A minibinder for an HD domain-containing protein

The target is an HD domain-containing protein from Pseudomonadota.

Target sequence: MNSIGKYQWAKKSNGLLTNWEKLQIINMAVKSELSLVLEKLKFKSSDLLKSHQLLIPESHLISKIFNEVEQLYSPALLQHCIRTYHWGHILASTDQVQIELELLYLASLLHDLGLTDSHIHHAKCGCFAVYGAEQADLLLDKAGASQTVKEIIFEAISAHLNPIVLNQDFHDISKYINQGAFLDVTGKRLFKISPVHQKEILTKHSRDHFLTEIMETMKNSHHPDSRAGFMQIAFLKMVKANPLDNQY

Starting binder: MKKREERAEKILKKALEIYEENQRQLEALQKDMGDDDEDDNKFMEKVFEAYIDAVRKLEEQADKLRKEEEE

All structures and outcomes described here are computed predictions, plausible but not verified by experiment.

1. Summary for E59R: a predicted setback. In the starting design, E59 on the binder's second helix lies near the like-charged target E33, but it also packs against target L36 and K40 and forms a salt bridge with that lysine. With arginine, the model cannot place the binder reliably. Trading the salt bridge for two neighbouring positive charges is a likely cause.

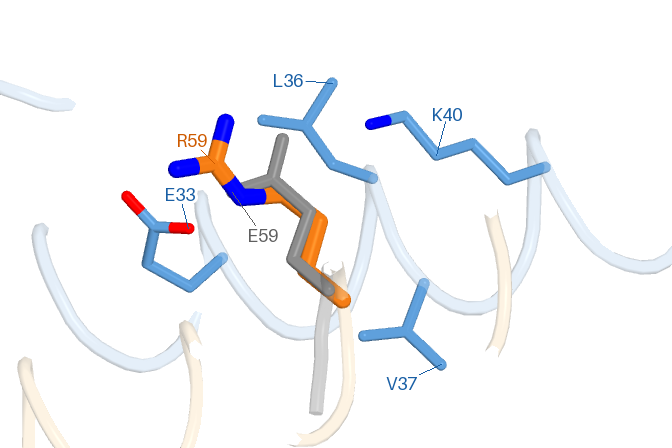
E59R beside target E33, L36, V37 and K40, with the old side chain in gray, the new one in orange and the target's residues in blue. In every panel, a dashed line is a polar contact in that particular model; the text goes by what most predictions agree on, which may be fewer bonds.

2. Incorporating R66H+E70W is expected to reduce affinity. Near the end of the second helix, binder R66 rests on target F43 and F191, and binder E70 on the same F43. Rings might seem good partners for these phenylalanines, yet the mutant has no well-defined binding mode. Long, flexible side chains may fit better here, although neither swap is tested alone.

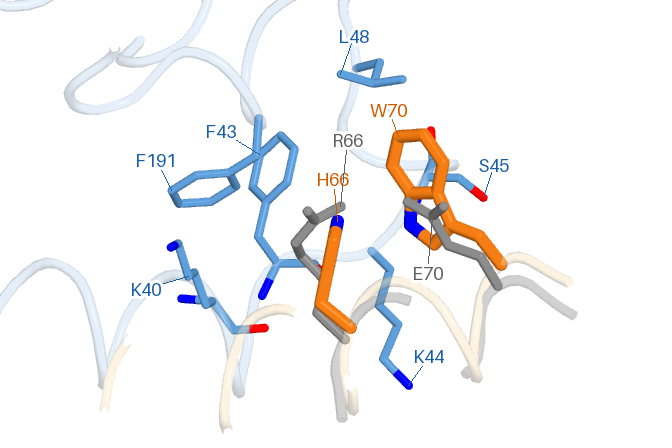
R66H+E70W with target K40, F43 and F191.

3. L26K+M33N is predicted to weaken binding. Binder L26, in the first helix, covers target L23, I26 and N27, while binder M33, in the connecting loop, meets target N19 and L23. The mutant's position on the target is uncertain. Both swaps put polar groups against a largely oily patch, so either could be responsible.

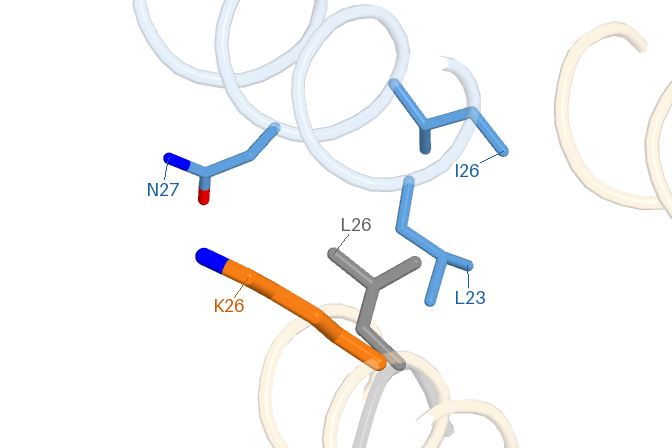
L26K with target L23, I26 and N27.

4. The L12K change greatly helps predicted binding, and this mutant becomes the current lead. Leucine at this first-helix position only grazes target L38, whereas lysine packs against it. Lysine's long hydrocarbon stem can plausibly reach the target while its charged tip stays in water. Binder I52 also gains target V30, and binder D53 loses its salt bridge to target K237. These modest changes do not fully explain so large a gain.

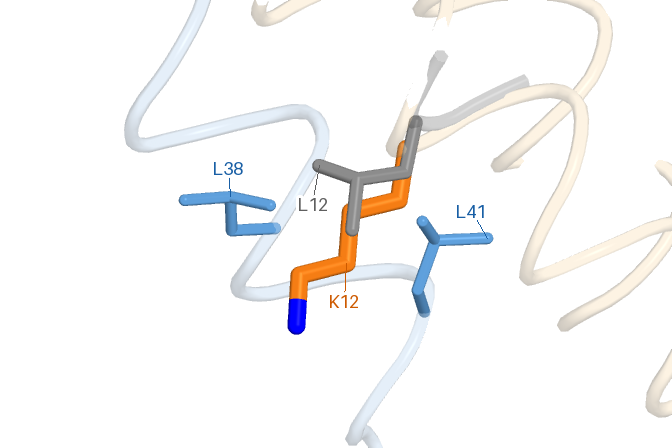
L12K with target L38 and L41.

5. Summary for D40E: a setback in modelled binding. Binder D40, early in the second helix, has no lasting contact with the target, and the longer glutamate merely brushes target N19. The salt bridge from binder D53 to target K237 returns, but binder D36 now lies near target D225. Repulsion between these acids may outweigh the recovered pair.

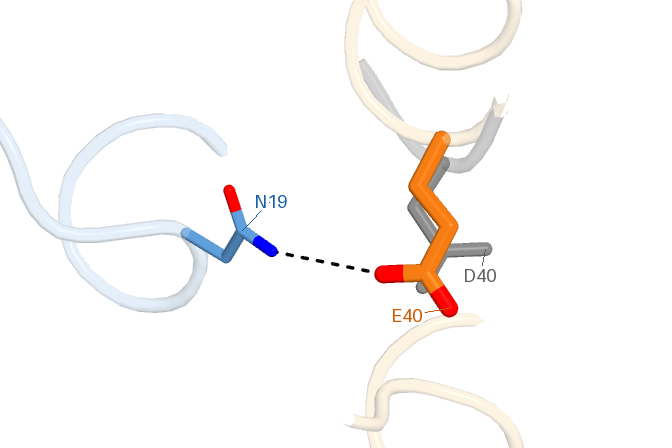
D40E with target N19.

6. Incorporating F48H is expected to reduce affinity sharply. From the second helix, binder F48 fills a hydrophobic patch formed by target I26, A29, F230, M231 and A234. Histidine keeps a ring, but a smaller and more polar one, and the complex can no longer be modelled with confidence. Burying its nitrogens among nonpolar side chains is probably costly.

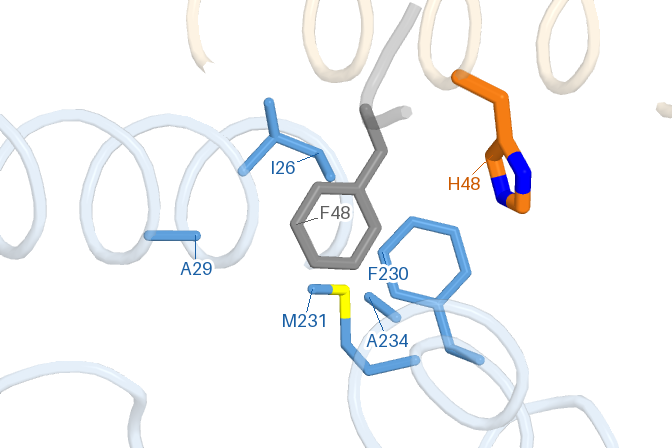
F48H with target I26, A29, F230, M231 and A234.

7. Y51L has essentially no effect on predicted binding. Binder Y51, a helical turn beyond F48, makes only glancing contact with target V30. Leucine sits more closely against that valine, but binder K12 loses target L38. The gain and loss may cancel, and the current lead keeps its tyrosine.

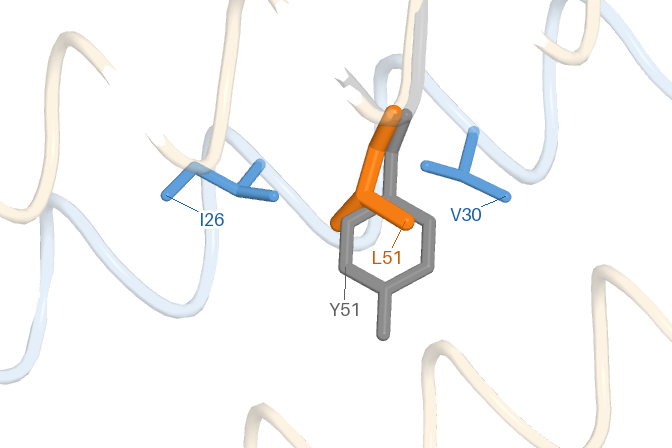
Y51L with target I26 and V30.

8. The Q23Y+L29W change badly hurts predicted binding. In the first helix, binder Q23 hydrogen-bonds to target N27, and binder L29 lies against target L23. With both enlarged to aromatics, no dependable arrangement emerges. Crowding or loss of the hydrogen bond could account for this, and the two swaps cannot be judged separately.

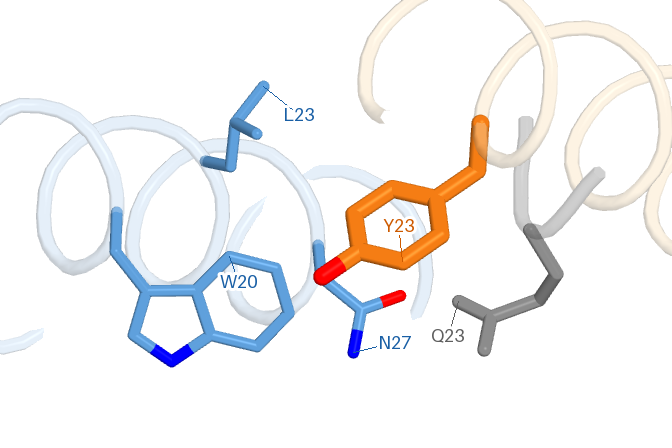
Q23Y with target W20, L23 and N27.

9. Summary for M44N: a predicted improvement, which joins L12K in the current lead. Methionine at this second-helix position spreads over target N19, K22, L23 and F230. The shorter asparagine keeps K22 and F230 and hydrogen-bonds to the lysine, which loses its bond to binder N41. The binder also shifts on the target: its Y19 reaches target V30, its Q30 target L23, and its M33 target W20, while its L29 and E45 let go of target L23 and F230, respectively. The benefit may owe as much to this new seating as to the hydrogen bond.

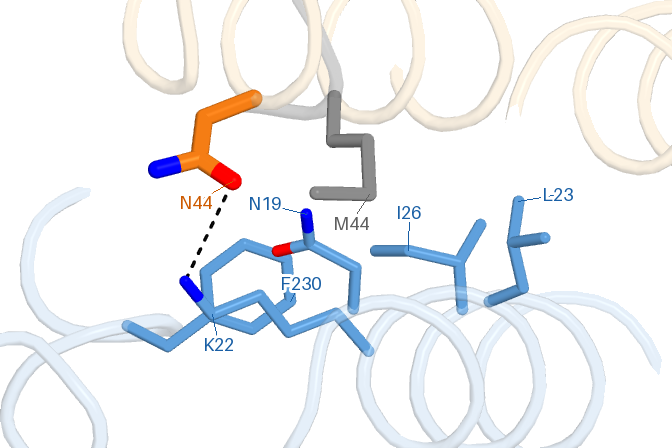
M44N with target N19, K22, L23 and F230.

10. Incorporating K12R+N44Y is expected to lower affinity greatly. Binder K12, now resting on target L41, gives way to an arginine that only skims L38 and L41. Tyrosine at binder position 44 covers the same target residues that methionine did, without asparagine's hydrogen bond to K22. The binder moves again, and its L16, Y19 and L26 lose target L34, V30 and I26, respectively. New contacts elsewhere evidently do not compensate, though the loss cannot be assigned to one swap.

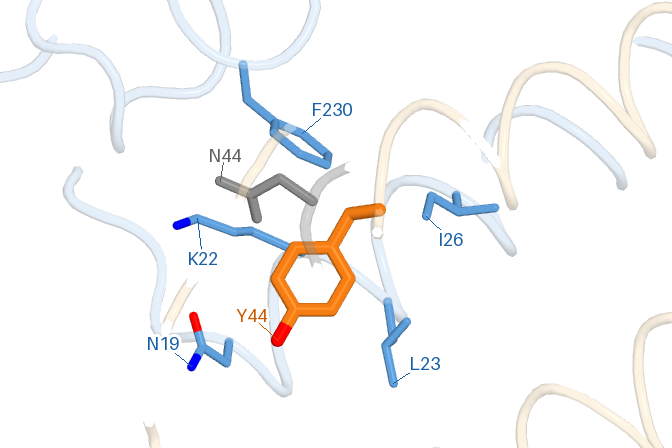
N44Y with target N19, K22, L23 and F230.

11. A54L severely weakens predicted binding. Binder A54, midway along the second helix, sits directly against target V30, and with leucine there the model finds no convincing complex. Both side chains are hydrophobic, so size is the likely problem: a methyl group lets the helices approach closely, whereas a branched chain would wedge them apart.

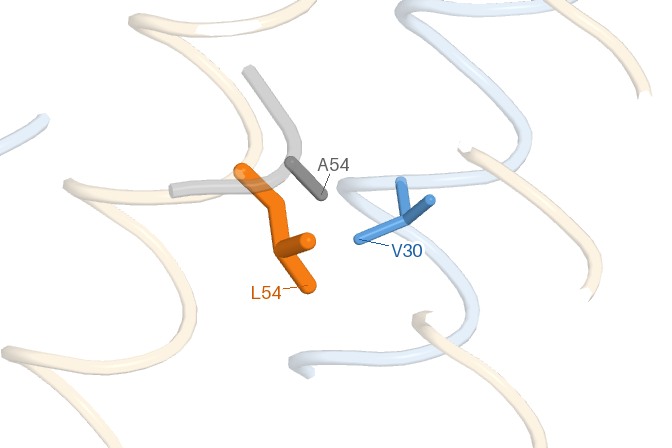
A54L with target V30.

12. The E59R change, made this time in the current lead, is neutral for predicted binding. Binder E59 no longer pairs with target K40 as it did at the start, and only its proximity to target E33 remains. Arginine turns that repulsion into a salt bridge, and binder L29 regains target L23. Having no bridge to lose may explain why the swap is now tolerated, but it brings no advantage and is not kept.

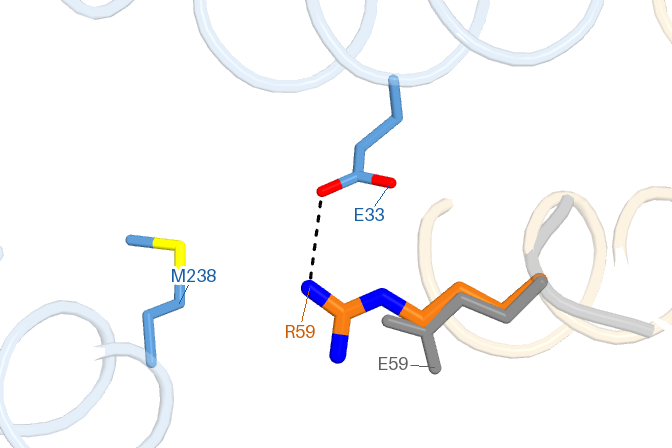
E59R with target E33 and M238.

13. Summary for Y51P+V55A: a predicted setback. In the current lead, binder Y51 lies on target I26, A29, M231 and A234, much of the patch that binder F48 once held. Proline gives up this patch, just reaches target V30, and may also distort the second helix. Alanine at binder position 55 keeps valine's contact with target E33 and adds L34. The binder shifts, and its L16 and Y19 lose target L34 and V30. The missing ring is a plausible cause, but its effect is not isolated.

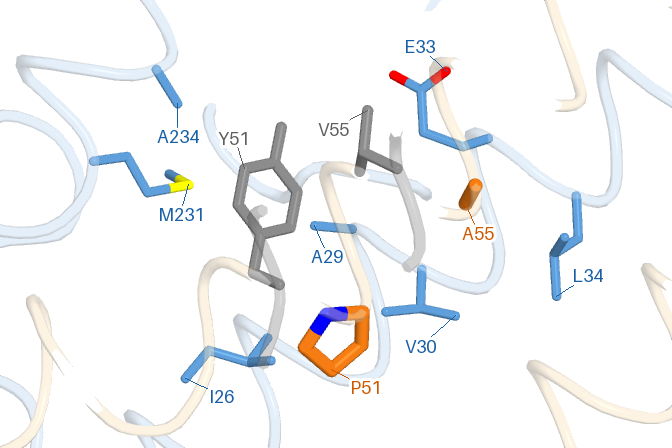
Y51P+V55A with target I26, A29, V30, E33, L34, M231 and A234.

14. Incorporating L58E is expected to cut affinity steeply. Binder L58, on the second helix, packs against target E33 and L34, and the glutamate mutant cannot be placed with any certainty. The swap removes a hydrophobic partner for L34 and brings an acid close to another acid, either of which could be damaging.

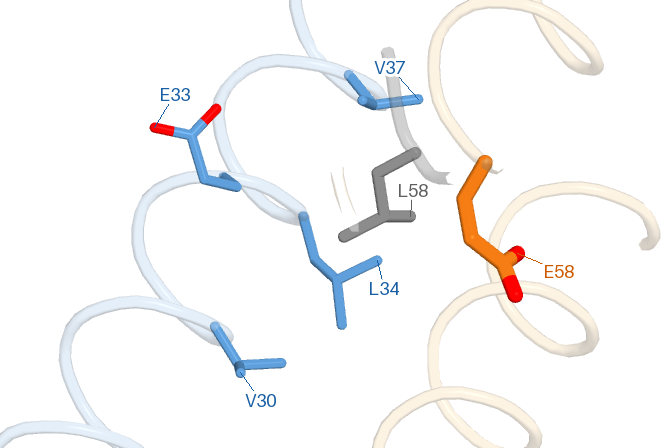
L58E with target V30, E33, L34 and V37.

15. L58Q also greatly weakens predicted binding, again leaving the complex ill-defined. Glutamine has nearly the shape of glutamate but no charge, so repulsion from target E33 cannot be the whole explanation. Together, the two mutants suggest that this binder position needs nonpolar packing against target L34 and the stem of E33.

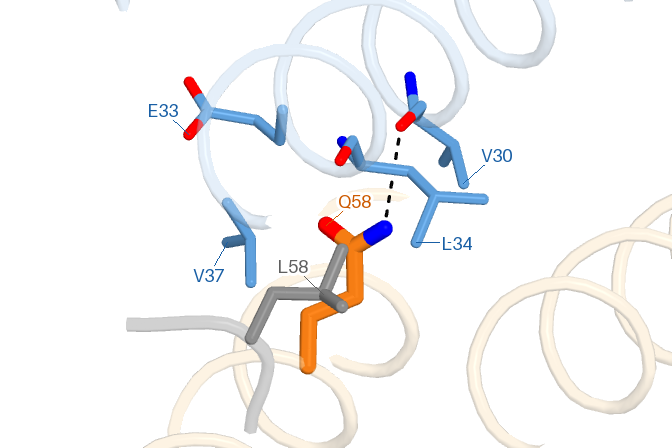
L58Q with target V30, E33, L34 and V37.

16. The N22F+L65F change helps predicted binding, and both swaps enter the current lead. In the first helix, binder N22 touches only target V30, while phenylalanine spans I26, N27 and V30. Late in the second helix, binder L65 meets target K40 and L41, and its replacement keeps only L41. Binder A8 now also packs on L41, and binder R4 hydrogen-bonds to the backbone of target L41 and F43. Binder K12 and L26 give up target L41 and I26, respectively. Broader hydrophobic cover and the new backbone bonds could both contribute, and neither swap can be credited alone.

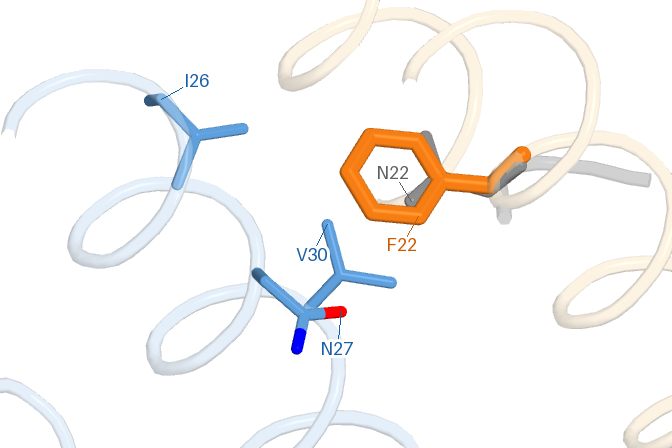
N22F with target I26, N27 and V30.

17. Summary for E59R in this newer background: a neutral change in predicted binding. Arginine again replaces a like-charge approach to target E33 with a salt bridge, and again nothing is gained overall. Surrounding water may screen the charges enough to make the pairing unimportant. The current lead retains E59.

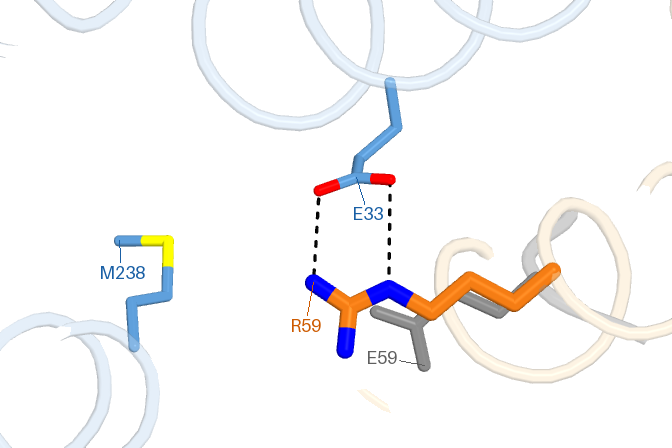
E59R alongside target E33 and M238.

18. Incorporating D32A is not expected to alter affinity. At the end of the binder's first helix, neither aspartate nor alanine makes sustained contact with the target, which is consistent with the lack of effect. The swap is not adopted.

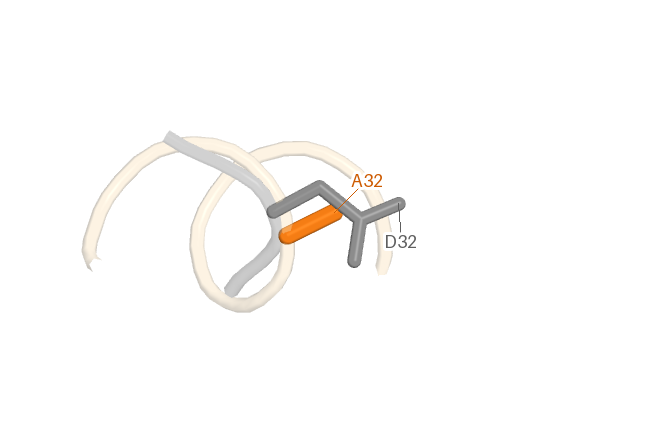
D32A, with no target residue near enough to be drawn.

The best design overall carries L12K+N22F+M44N+L65F. It is predicted to bind far better than the starting binder, and its interface is modelled with confidence.

Final binder: MKKREERAEKIKKKALEIYEEFQRQLEALQKDMGDDDEDDNKFNEKVFEAYIDAVRKLEEQADKFRKEEEE

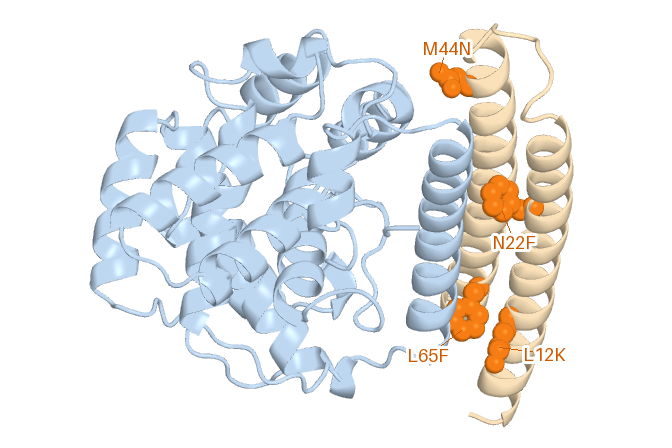
The final complex, with the target in pale blue, the binder in pale orange and the side chains that differ from the start as orange spheres.

The predictions favor a binder that covers the target's hydrophobic helical face, from L23 and I26 through V30 and L34 to L38 and L41, together with the adjoining patch from F230 to A234. On the binder, they favor aromatic rings at 48 and 51 for that patch, a small alanine at 54 against target V30, and leucine at 58 against target L34. Phenylalanines at 22 and 65 are favored as a pair, and L26, L29 and M33 are best kept, although they were changed only in double mutants. Polar binder residues suit the margins: lysine at 12 lies along target L38, and a compact asparagine at 44 bonds to target K22. In the final model, binder Y19 and Q23 also bond to target N27, and binder R4 to the target backbone.

The predictions argue against polar side chains at binder positions 48 and 58, extra bulk at 54, a longer acid at 40, and probably proline at 51. They offer no reward for a salt bridge from position 59 to target E33, or for changing the non-contacting position 32.